A nanobody against Leptospira FlgA: review of sequence variants

The starting design was a nanobody (VHH) modelled against strands and loops of the flagella basal body P-ring formation protein FlgA C-terminal domain-containing protein from Leptospira interrogans.

Target sequence: MHIDWTIKDSKHEKVLSTFRIFSKGRDFIPEAVVRSVSKILASIPPSGSVLKVKDEDLIVNVGALDGLKKGSKIQIYNSSGKSGEATIEEIDYFLSRAVPDNGINGLKTISEGDRIFWKR

Starting design: EVQLVESGGGVVQPGGSLRLSCAASGFTISRYRTFWYRQAAGIERELIARIFPSGSISYVDSVKGRFTISRDNSENTMYLQMNSLRAEDTGLYYCAKPLSDYPFDFDKIWGQGTLVTVSS

This is the structural model for those sequences.
Amino acid sequence: MHIDWTIKDSKHEKVLSTFRIFSKGRDFIPEAVVRSVSKILASIPPSGSVLKVKDEDLIVNVGALDGLKKGSKIQIYNSSGKSGEATIEEIDYFLSRAVPDNGINGLKTISEGDRIFWKR
Amino acid sequence: EVQLVESGGGVVQPGGSLRLSCAASGFTISRYRTFWYRQAAGIERELIARIFPSGSISYVDSVKGRFTISRDNSENTMYLQMNSLRAEDTGLYYCAKPLSDYPFDFDKIWGQGTLVTVSS
């Protein structure tokens, strides 16, 4: 028995990943579900978005519950490509304040709604 | 009472220098990130320099290499040394600190401003 997963970018209806989970025996459904969740999580890069651009820093909608910590580096992208890089300065459970790498000038290329990514 | 008082503005020719002071009262200046902003006629205030409690400093590109922010913790005063002044540096100069201790609070307490005029 198998479960097929397709992971899509819902905003652009773009397929990001596909994979199949195989399992046998009477524990097929619980085992397949656990392995599927693990593979889905590994297939989604850690990401978030710029919530606010202030005249000094950024607020991003990801925090400690997303695996970020003070000093974490994030990369920021818009539809045209990379719009900046920043470092987490203050962190809460689901929210962070980030300092652009190019200081005050880094804010000029970053907009609310820009996507952010970081390495686990 | 928390207060910031700017001084040192004046009229200077292009290429000249001025030193602005920001005297703080009611709080310890070295415990907060503190800022210099400027405002030209008809334009919103622009952040131009900041200093963190750690002593880390950042500048906007248009003043980098010409302006130097510093503070004297024994006098509870922040300074802005402005060299190689240009006509586009003309404006009201404000110092500021965060309104509260909340690390995501971007609202500020402002001084009254000091006028800098660079004219030939």

Residues are numbered sequentially along each chain, without an antibody numbering scheme. Structures and outcomes were computed, not measured, with each mutation's effect inferred from how a structure prediction model rated the interface.

Binder residues R33, R50 and K108 formed salt bridges with an acidic target loop, D55 to D57, while binder F35, Y37 and L47 packed around it. In CDR3, F106 lay against that loop and target I59 and R97, P103 met target E90 and R97, and F104 covered much of the stretch between those two. Binder Y59 and D61 hydrogen-bonded to target N105. Each variant was compared with the baseline, the best design up to that point.

1. F104L/F106R was predicted to weaken binding greatly. The two phenylalanines had covered target I59, L95, R97 and their neighbours, and the variant could not be placed reliably. Lost aromatic packing or a new positive charge near target R97 may have contributed, but the mutations were not separated.

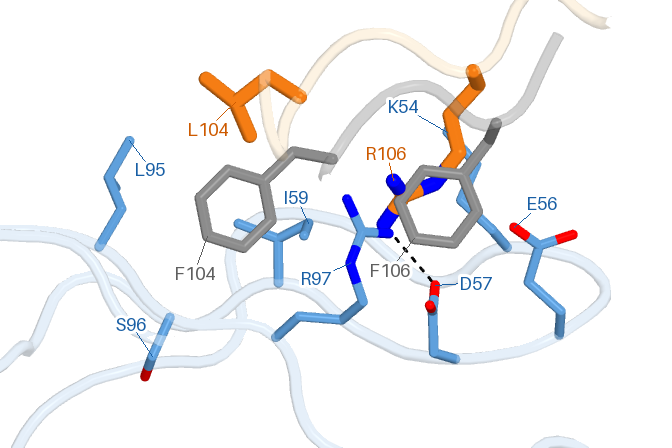
Binder F104L/F106R near target E56, D57, I59, L95 and R97, with old side chains in gray, new ones in orange and target residues in blue. In every panel, a dashed line is a polar contact in that particular model; some don't hold up in repeat predictions, and the text doesn't count them.

2. S58E/F106Y ranked far better and became the baseline. Binder S58 had only grazed target I104, whereas E58 packed against G103 and I104 and hydrogen-bonded to the I104 backbone. Binder Y106 kept the phenylalanine's packing and added hydrogen bonds to target D57 and R97, as suits a hydroxyl among charged neighbours. Binder R50 also gained a salt bridge to target E56. Either mutation, or both, could account for the gain.

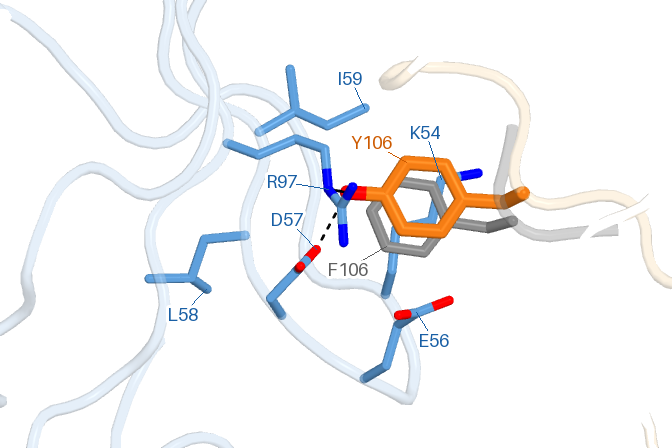
Binder F106Y among target K54, E56, D57, L58, I59 and R97.

3. The predicted effect of R50G/Y102R was strongly negative. Binder R50 had held target E56 through both side chain and backbone, while binder Y102 only brushed target D92. No dependable binding arrangement emerged. Removing the side chain at 50 seemed the likelier cause, although the new arginine could have shared the blame.

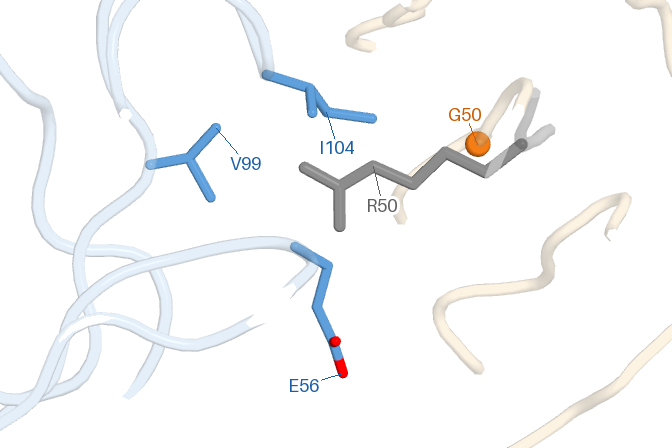
Binder R50G beside target E56, V99 and I104.

4. P103A/F104L ranked far worse. Binder A103 still touched target E90 but lacked the proline's backbone hydrogen bond to R97. Binder L104 kept target L95 and S96 while losing D92 and R97, and a new hydrogen bond from binder Y102 to target D92 did not compensate. Proline restricts the backbone, so its replacement may also have loosened CDR3.

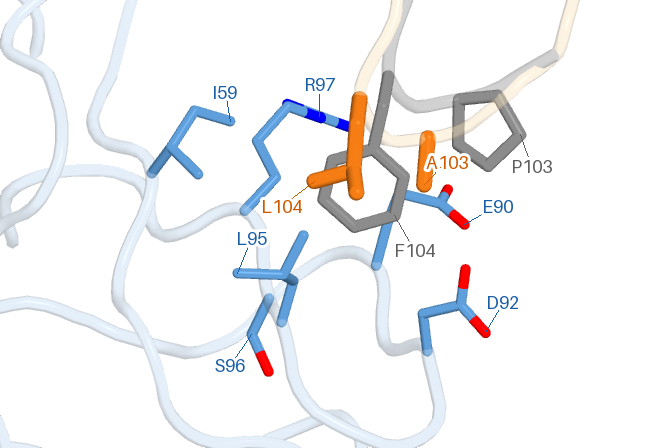
Binder P103A/F104L near target E90, D92, L95, S96 and R97.

5. F35H/P103A was predicted to be very harmful. Binder F35 had rested on target E56, and P103 had engaged target E90 and R97. The resulting complex was too uncertain to interpret. This variant shared P103A with the previous one, which cast suspicion on the alanine without clearing the smaller, more polar histidine.

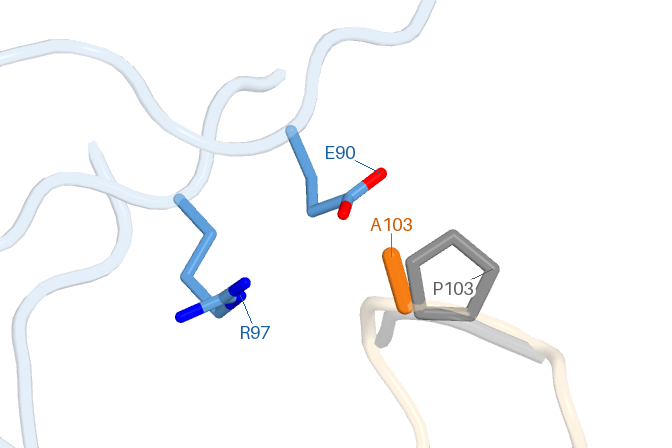
Binder P103A beside target E90 and R97.

6. F35Y/P103F left predicted binding about the same and was not kept. Binder Y35 retained its packing on target E56 and added a hydrogen bond to it. Binder F103 preserved the backbone bond to target R97 and spread onto I91 and D92. Elsewhere, binder R33 gained salt bridges to target D57 and E90, while E58 lost its packing on target I104. Proline was thus dispensable in this pairing, but the extra contacts brought no net benefit.

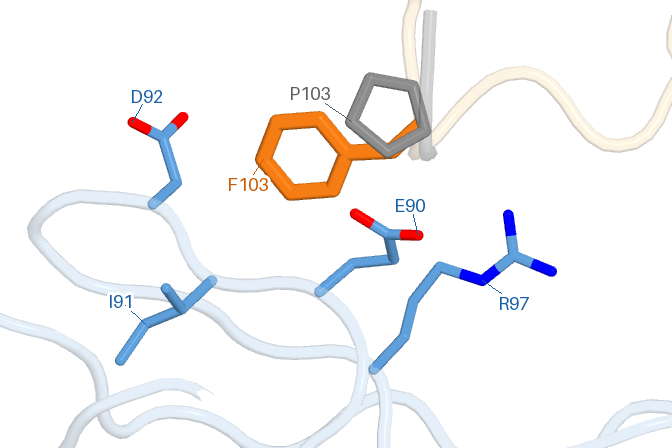
Binder P103F with target E90, I91, D92 and R97.

7. R33S/F35M was predicted to weaken binding. Binder S33 made no lasting contact where arginine had formed a salt bridge to target E56, and M35 scarcely reached that same glutamate. Both mutations withdrew from E56, a plausible reason for the decline.

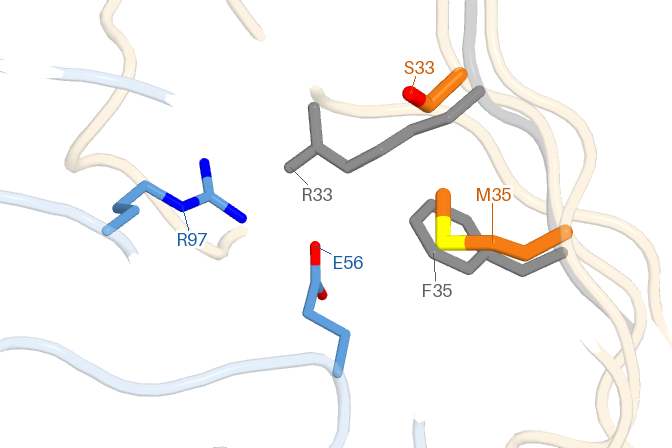
Binder R33S/F35M near target E56 and R97.

8. F104A was predicted to be helpful and joined the baseline. The phenylalanine had packed against target D92, L95, S96 and R97, whereas alanine only skimmed I59 and L95. Binder P103 lost its backbone bond to target R97 but settled against I91 and S96, and binder R33 gained packing on R97. Removing the bulky ring may have let its neighbours sit better.

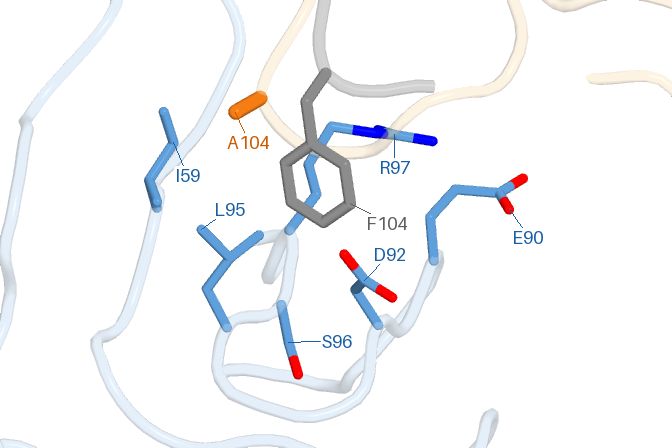
Binder F104A among target I59, E90, D92, L95, S96 and R97.

9. Y102I was predicted to be harmless, but it offered no gain and was not adopted. The tyrosine had leaned on target D92, while isoleucine found no consistent partner. Binder R33 gained a salt bridge to target E90, and P103 lost contact with target S96. The tyrosine's contact therefore appeared to matter little.

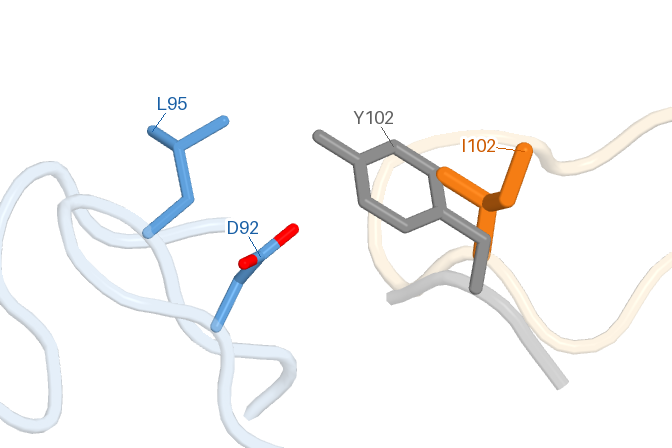
Binder Y102I beside target D92 and L95.

10. R33L/P103L ranked far below the baseline. Leucine at 33 could not reproduce the salt bridge to target E56, and the other leucine replaced a proline seated on target E90, I91, D92 and S96. The model found no convincing placement. Since a large hydrophobic residue had been tolerated at 103 in variant 6, the lost charge was the stronger suspect.

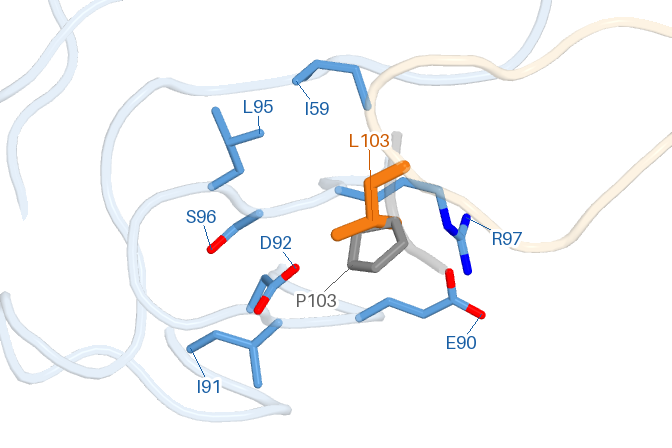
Binder P103L near target E90, I91, D92, S96 and R97.

11. For R33K/K108R, the predicted effect was sharply negative. Both binder positions had formed salt bridges to target E56, and both stayed positive, yet the binder's position became uncertain. Charge alone was apparently insufficient, and reach or hydrogen-bonding geometry may have mattered at one or both sites.

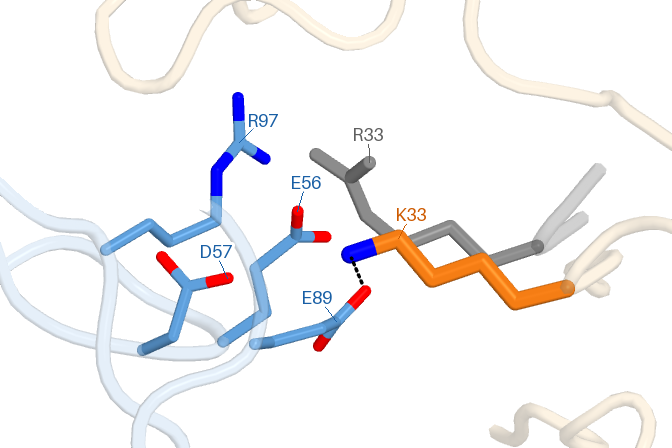
Binder R33K with target E56, D57, E89 and R97.

12. R50Y/D101N was predicted to weaken binding substantially. Binder Y50 kept the packing and backbone hydrogen bond at target E56 but gave up the salt bridges to E56 and D57. Binder residue 101 hardly met target E90 in either form. Several surrounding contacts shifted, including the loss of binder Y37 packing on target D55. The pattern suggested a need for positive charge at 50, though D101N was not tested separately.

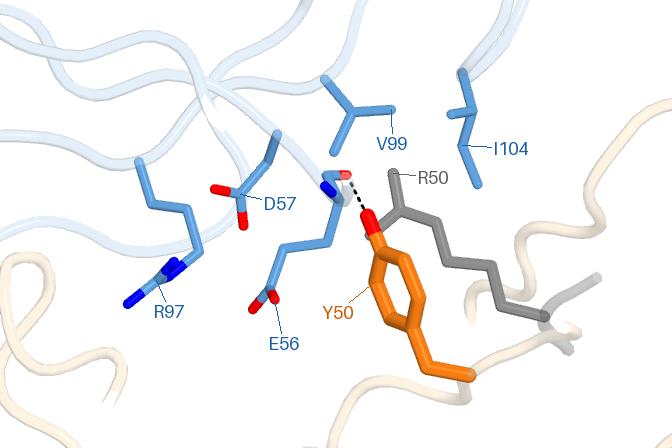
Binder R50Y among target E56, D57, R97, V99 and I104.

13. R33Q/R50S ranked much worse. Two binder arginines that had paired with the target's acidic loop became neutral, and no trustworthy complex was obtained. Glutamine and serine can form hydrogen bonds, but probably lacked the charge and length to hold target E56 and D57.

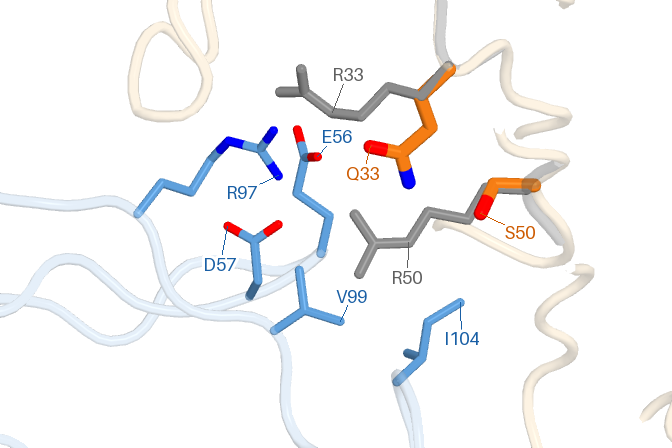
Binder R33Q/R50S, overlaid on the baseline's pose, near target E56, D57 and R97.

14. E58D/Y106R was predicted to be highly harmful. The shorter binder D58 still packed against target G103 and I104 but missed the backbone hydrogen bond. Binder R106 formed salt bridges to target D55 and D57 while losing the tyrosine's packing on E56, D57 and R97 and its bond to the L58 backbone. Binder R50 also lost its bridge to target D57, so the new arginine may have competed with an existing partner.

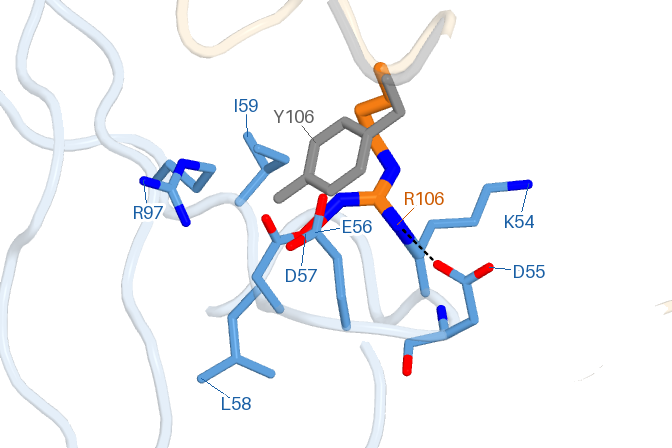
Binder Y106R with target K54 through I59 and R97.

15. R50E/F52W had a large negative predicted effect. Binder R50 had paired with target E56 and D57, and F52 had lightly touched target V99. The variant had no reliable pose. A carboxylate facing the acidic loop would be expected to repel it, while the role of the larger ring remained unknown.

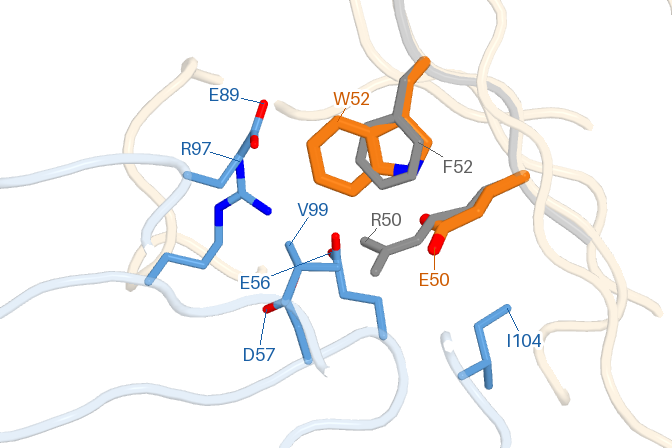
Binder R50E/F52W, overlaid on the baseline's pose, near target E56, D57, E89 and V99.

16. P103S/Y106N also ranked far worse. Small polar residues replaced the proline lying along target E90 to D92 and the tyrosine spanning target K54, E56, D57, I59 and R97. The prediction was too uncertain to show new contacts, but a loss of CDR3 packing was a reasonable inference.

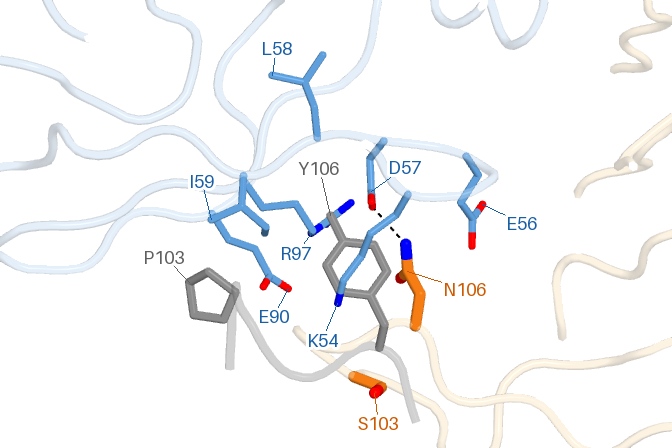
Binder P103S/Y106N near target K54, E56, D57, I59, E90 and R97.

17. R50K/I57T was predicted to strengthen binding and was carried forward. Binder K50 kept the salt bridges to target E56 and D57 and the bond to the E56 backbone, though not the arginine's packing, and it remained near the like-charged target R97. Binder residue 57 had no persistent contact before or after. Some contacts elsewhere disappeared, including the bond from binder Y106 to the target L58 backbone. The contacts did not explain the improvement, and neither mutation could be credited alone.

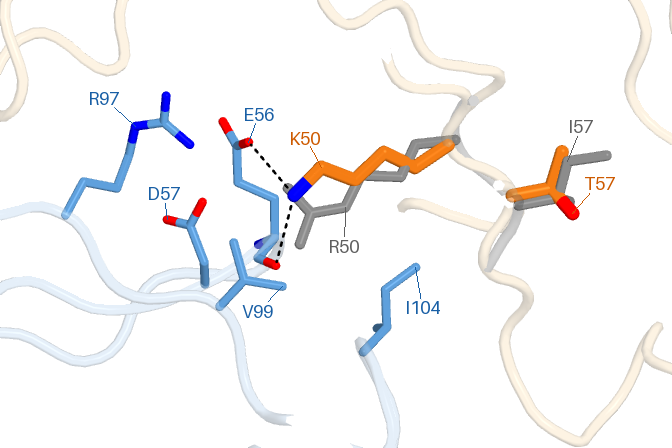
Binder R50K/I57T with target E56, D57, R97, V99 and I104.

The best design was variant 17, which carried R50K/I57T/S58E/F104A/F106Y relative to the start. It ranked far better than the starting design, and its interface was predicted with confidence.

Final design: EVQLVESGGGVVQPGGSLRLSCAASGFTISRYRTFWYRQAAGIERELIAKIFPSGSTEYVDSVKGRFTISRDNSENTMYLQMNSLRAEDTGLYYCAKPLSDYPADYDKIWGQGTLVTVSS

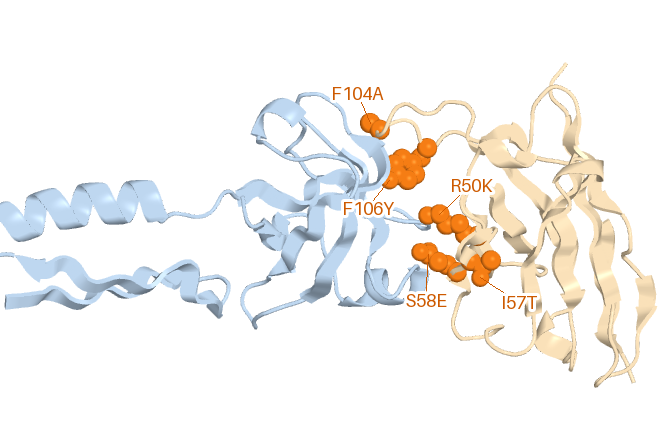
The whole final complex, with the target in pale blue, the binder in pale orange and side chains that differ from the start as orange spheres.

The predictions favored a binder that surrounds target E56 with positive charge, here from binder R33, K50 and K108, with K50 also reaching target D57. Either lysine or arginine served at 50. The better designs kept an aromatic ring at binder 35 against E56, and tyrosine at 106 combined broad packing with a hydrogen bond to target D57. Glutamate at binder 58, introduced together with that tyrosine, reached the target I104 backbone where serine and aspartate did not. Binder Y37, L47, Y59 and D61 contacted target D55, E56, I104 and N105 between them, but were never varied.

Near target L95, the predictions preferred alanine to phenylalanine at binder 104, the only gain traced to a single mutation. Binder 102 tolerated isoleucine. Proline suited 103, and phenylalanine was tolerated there alongside F35Y.

The predictions disfavored variants that neutralized binder 33 or 50, reversed the charge at 50, replaced the ring at 106, or put alanine, serine or leucine at 103. Even the charge-preserving R33K/K108R fared poorly. All of these warnings came from paired mutations, so they mark changes to avoid without fixing the cost of each.